Side-chain replacements in an antibody Fv against VirB7

The target is the type IV secretion system putative lipoprotein VirB7 from Desulfovibrionaceae: MNRTILIIGILTLLSGCSAHAPTMQEVKSYCRSFSTESSCDMQGNLCEQYSEVLLKPYSSAAECRKGCESVQMQSASQMGLQNCLPIFDAVGGKCNEYCNGNYE

The starting Fv, numbered sequentially along each chain, is: VH: QVQLVQSGAEVKKPGASVKVSCKASGYTFTDYIIHWVRQAPGQGLEWMGYIFPFGGLTKYNEKFRGKATMTSDTSASTAYMELSSLRSDDTAVYYCARAGGFFSPLDYWGQGTTVTVSS VL: DIVMTQSPSTLSASVGDRVTITCKASQDINDMLAWYQQKPGKAPKLLISDASSLESGVPSRFSGSGSGTEFTLTISSLQPDDFATYFCQQSQYYPRTFGQGTKLEIK

All structures and binding effects described here are computed predictions, not laboratory measurements.

The starting Fv serves as the initial baseline, and the first candidate makes the replacement VH F102->I in CDR-H3, where the phenylalanine rests against target Q72 and M73. Computed binding goes down sharply. No reliable pose emerges, so the new contacts are unknown, but a smaller, branched side chain probably cannot cover the surface that the flat ring does.

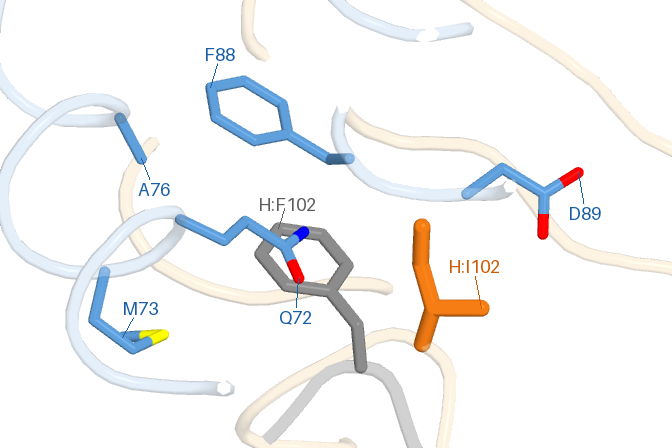
VH F102->I, with the old side chain in gray, the new one in orange, and target Q72, M73, A76, F88 and D89 in blue. Here and below, any dashes link polar atoms that lie close in one sampled model; a bond that most other predictions lack is treated as absent in the text.

VH F54->V changes a CDR-H2 ring that lies against target S77. The modelled interaction is about as strong as before, and the baseline stays. Valine only grazes target A76 and S77, which suggests that this ring contributes little.

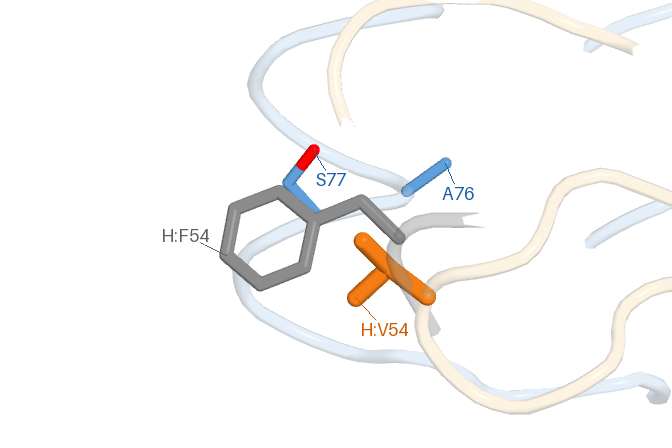
VH F54->V beside target A76 and S77.

The next candidate pairs VH G55->A in CDR-H2 with VL M32->A in CDR-L1. The glycine just brushes target A76, while the methionine packs against target R65 and N96. The pair underperforms badly in silico and yields no dependable pose. Either a less flexible loop or the loss of methionine packing could be responsible.

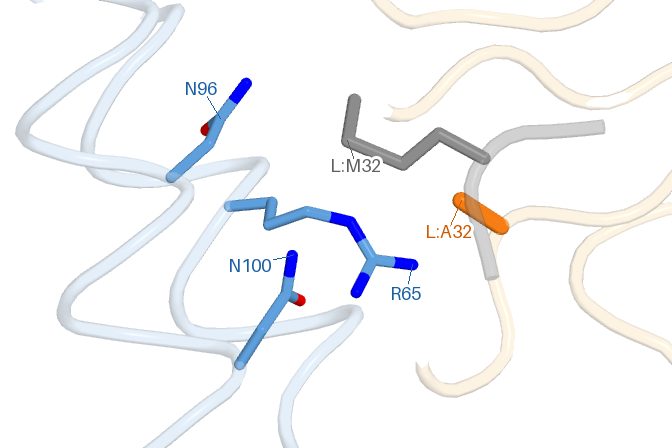
VL M32->A near target R65, N96 and N100.

In CDR-H1, VH I33->F replaces an isoleucine in contact with target M73. The modelled interaction gets much weaker, and the Fv cannot be placed with confidence. Both side chains are hydrophobic, so the likely difficulty is the size or shape of the ring.

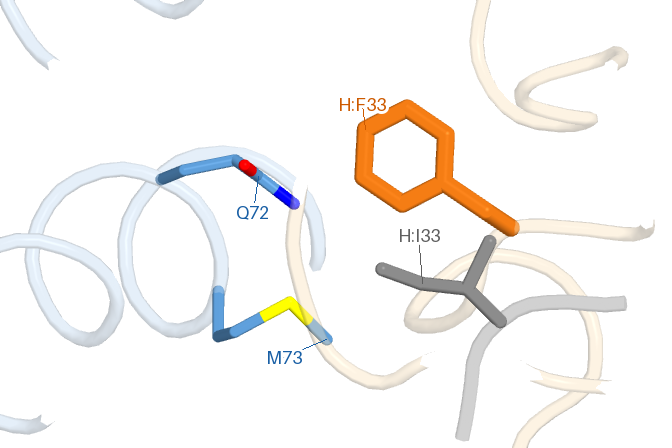
VH I33->F with target Q72 and M73.

VH G55->R puts a long, positively charged side chain on the glycine that skims target A76. Computed binding falls steeply, with no trustworthy pose to inspect. The loop may lack room for arginine, or it may need backbone angles that glycine adopts most easily.

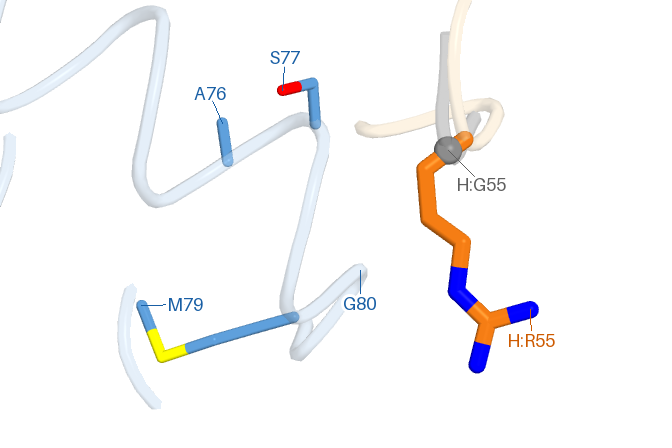
VH G55->R laid onto the earlier design's pose, with target A76, S77, M79 and G80.

VH F103->Y adds a hydroxyl to a CDR-H3 residue that packs against target G92 and makes a backbone hydrogen bond to target E69. This candidate outperforms the baseline in silico and takes its place. The tyrosine hydrogen bonds to the side chain and backbone of target D89 and rests on target G93.

The pose also shifts. VH Y50 gains a hydrogen bond to target D89, and VH F52 and F54 reach target L85. Meanwhile VH I33 leaves target M73, and VH F52 leaves target M73 and A76. The hydroxyl plausibly helps by giving the ring a polar anchor.

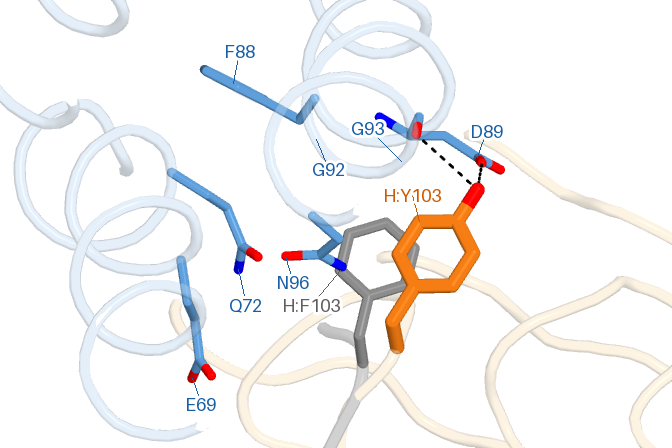
VH F103->Y among target E69, Q72, F88, D89, G92, G93 and N96.

From this baseline, VH G100->N and VH Y103->L alter CDR-H3 together. The glycine makes a backbone hydrogen bond to target Q72, and the tyrosine engages target D89 and G93. Computed binding goes down. Asparagine scarcely reaches target M73, leucine only brushes target E69 and N96, and the pose moves, separating VH Y50 from target D89. Lost hydrogen bonds are a likely cause, though neither replacement can be blamed alone.

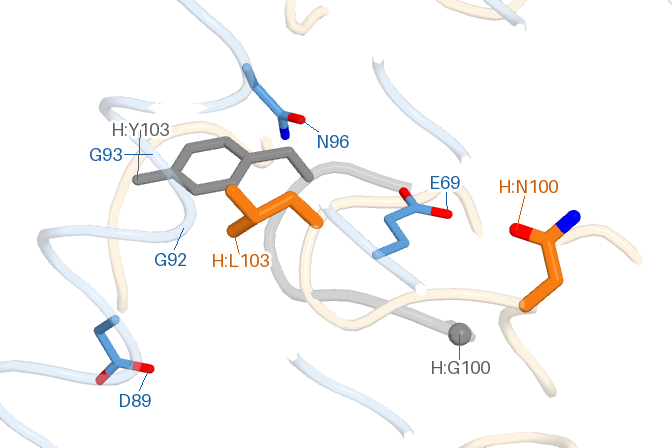
VH Y103->L and VH G100->N, with target E69, D89, G92, G93 and N96.

VL N30->Q lengthens by one methylene a CDR-L1 side chain that sits against target N100. The result is a far weaker modelled interaction, without a credible pose. Since the amide group is retained, the extra length is the probable problem.

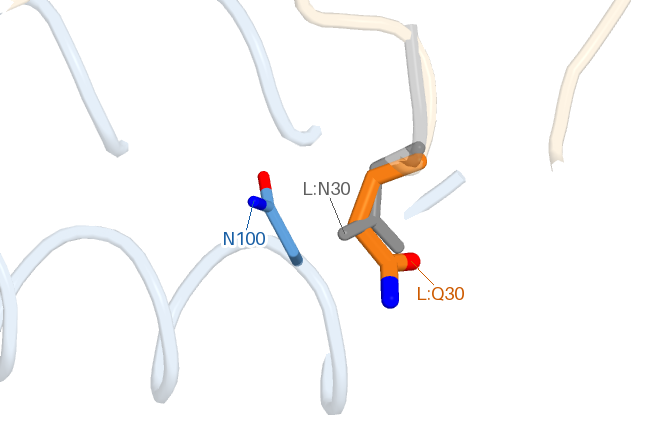
VL N30->Q next to target N100.

Another candidate combines VH G100->E with VH Y103->F, again changing the glycine bonded to target Q72 and the tyrosine bonded to target D89. It underperforms in silico. Glutamate makes only glancing contact with target M73, while phenylalanine packs against target E69 and G92 and recovers its backbone bond to E69. In the shifted pose, VH Y50 bonds to target Q72 instead of D89. This fits a useful role for the tyrosine hydroxyl, although the glutamate may carry its own cost.

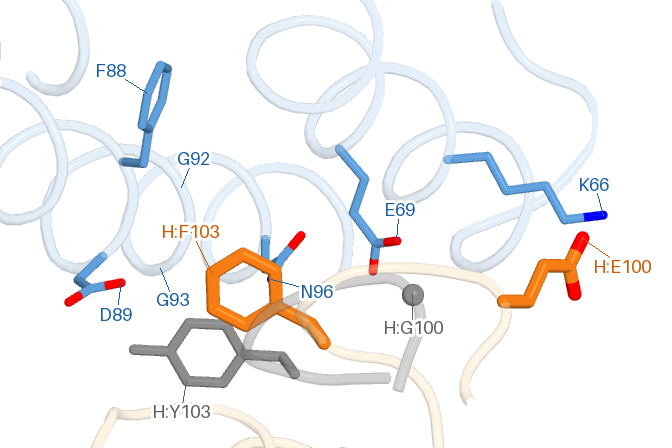
VH Y103->F and VH G100->E, with target K66, E69, F88, D89, G92, G93 and N96.

VH G55->N places a small polar side chain at a glycine that now lightly touches target Q82 and L85. Computed binding drops far below the baseline, and the pose is uncertain. Asparagine can often stand in for glycine in turns, so its poor showing, alongside that of arginine, suggests that this spot has little tolerance for a side chain.

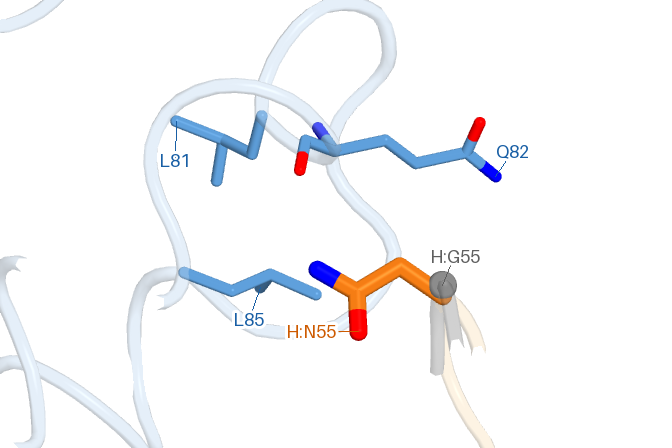
VH G55->N laid onto the earlier design's pose, with target L81, Q82 and L85.

Nearby in CDR-H2, VH L57->V shortens a leucine lying on target L85 and P86. The candidate underperforms by a wide margin in silico. Valine packs against target A76 and L85 in an altered pose, which restores contacts with target M73 but takes VH F52 and F54 off target L85 and VH Y50 off target D89. Leucine's longer reach may matter, though this exchange of contacts does not fully explain so large a loss.

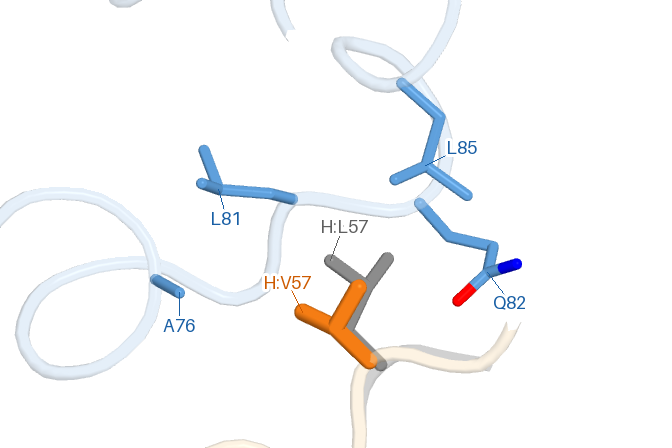
VH L57->V with the old binder laid onto the new pose, showing target A76, L81, Q82 and L85.

VH F54->K puts a flexible, charged side chain in place of a ring that currently contacts target S77, L81 and L85. The modelled interaction gets much stronger, and this becomes the baseline, carrying VH Y103 with it. Lysine packs only against target S77. The pose shifts so that VH I33 regains target M73 and VH F52 regains target M73 and A76, while the bond from VH Y50 to target D89 disappears.

No salt bridge to the lysine accounts for the gain. One inference is that a polar side chain suits this position better than phenylalanine or valine and lets its neighbors settle onto target M73.

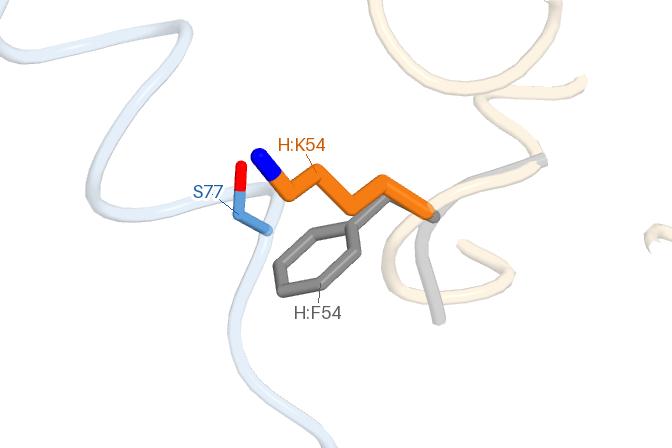
VH F54->K beside target S77, with the old binder laid onto the new pose.

VH L57->S and VL N30->Q come next, as a pair. The leucine now nestles among target L81, Q82, L85 and F88, and the asparagine meets target N100. Computed binding goes down heavily, leaving no reliable pose. Serine is probably too small and polar for this largely hydrophobic patch, but the glutamine is already costly alone in an earlier baseline, so serine's share is unclear.

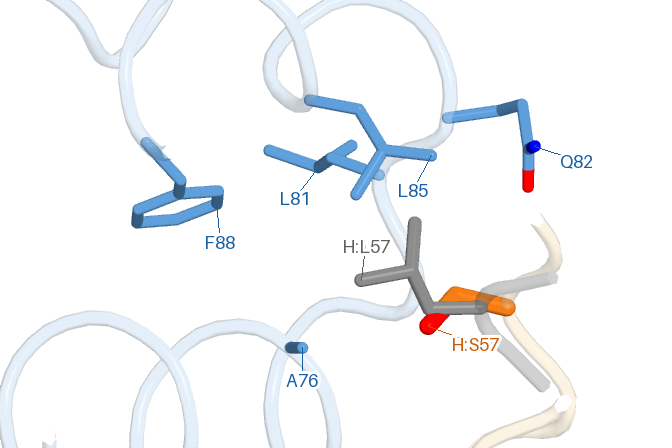
VH L57->S among target A76, L81, Q82, L85 and F88.

VH F52->N exchanges a CDR-H2 ring spanning target M73, A76 and S77 for a small amide. The modelled interaction weakens greatly, and no convincing arrangement of the complex is found. Asparagine presumably cannot supply the broad nonpolar face that this stretch of helix favors.

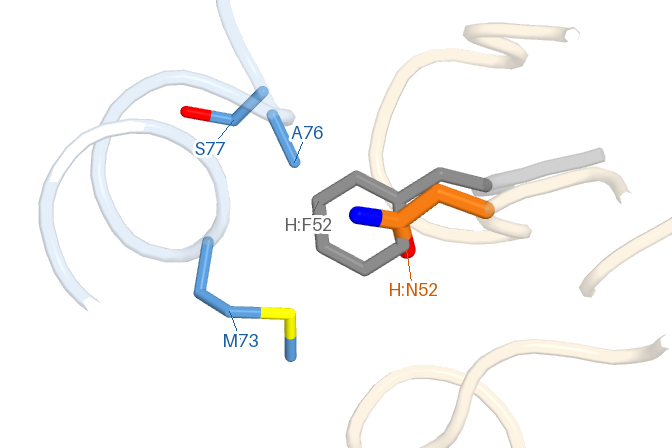
VH F52->N with target M73, A76 and S77.

VH Y103->S removes the ring that, in the current baseline, packs against target Q72 and G92. This candidate underperforms in silico. Serine hydrogen bonds to target N96 and touches target E69, and both it and VH S104 make backbone hydrogen bonds to E69. These polar contacts apparently do not repay the lost aromatic packing.

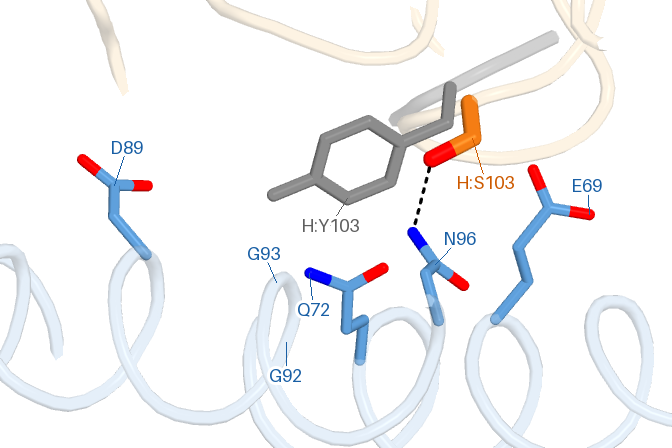
VH Y103->S among target E69, Q72, D89, G92, G93 and N96.

In CDR-L1, VL N30->S accompanies VL D31->E. The asparagine lies against target N100, and the aspartate forms a salt bridge with target R65. Computed binding goes up, and both replacements join the baseline. Serine keeps the packing on target N100 and adds a hydrogen bond to it, while glutamate preserves the salt bridge. Elsewhere, VH Y103 gains hydrogen bonds to the backbone of target D89 and G93 and packs against target N96. A better polar fit is the likely reason, but the credit cannot be divided between the replacements.

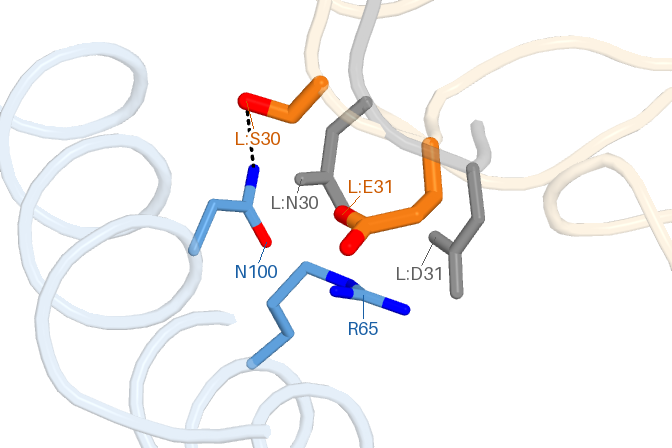
VL N30->S and VL D31->E with target R65 and N100.

VH K54->Q with VL S30->T changes the lysine resting on target S77 and the serine bonded to target N100. Computed binding is essentially unchanged, so the baseline is kept. Glutamine and threonine preserve those contacts, and further packing appears between VH Y103 and target G93 and between VL E31 and target N100. Unless opposing effects cancel, VH position 54 does not seem to need a positive charge, and VL position 30 accepts either small hydroxyl side chain.

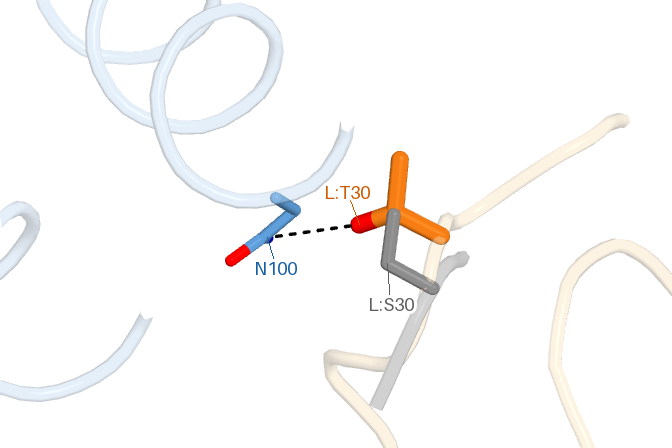
VL S30->T next to target N100.

The best design of the series carries VH F54->K, VH F103->Y, VL N30->S and VL D31->E, and it far outperforms the starting Fv in silico, with a confidently predicted interface. Its sequence is: VH: QVQLVQSGAEVKKPGASVKVSCKASGYTFTDYIIHWVRQAPGQGLEWMGYIFPKGGLTKYNEKFRGKATMTSDTSASTAYMELSSLRSDDTAVYYCARAGGFYSPLDYWGQGTTVTVSS VL: DIVMTQSPSTLSASVGDRVTITCKASQDISEMLAWYQQKPGKAPKLLISDASSLESGVPSRFSGSGSGTEFTLTISSLQPDDFATYFCQQSQYYPRTFGQGTKLEIK

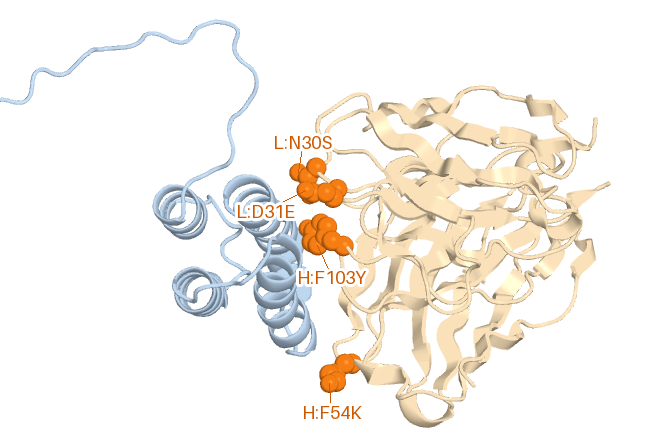
The whole final complex, with the target in pale blue, the Fv in pale orange, and side chains that differ from the start as orange spheres.

Against this target, the predictions favor a hydrophobic center supplied by VH. Aromatic rings at VH 52 and 102 and isoleucine at VH 33 gather around target M73, while leucine at VH 57 covers target L81, L85 and F88. Tyrosine is preferred at VH 103, where it offers both ring packing and hydrogen bonds to the target backbone. VH 54 does well with a flexible polar side chain such as lysine or glutamine, and VH 55 is best left as glycine.

Around that center, the models favor a small hydroxyl side chain at VL 30 for target N100 and acidic residues at VL 31 and 50 for target R65. The best design also retains VL M32 against target R65, the salt bridge from VH K59 to target D89, and hydrogen bonds from VH T58, VH S104 and VL Y93 to target Q82, E69 and E97 respectively, though none of these is tested alone. The predictions argue against shrinking VH 52, 57, 102 or 103, putting a ring at VH 33, adding a side chain at VH 55, or extending VL 30 to glutamine.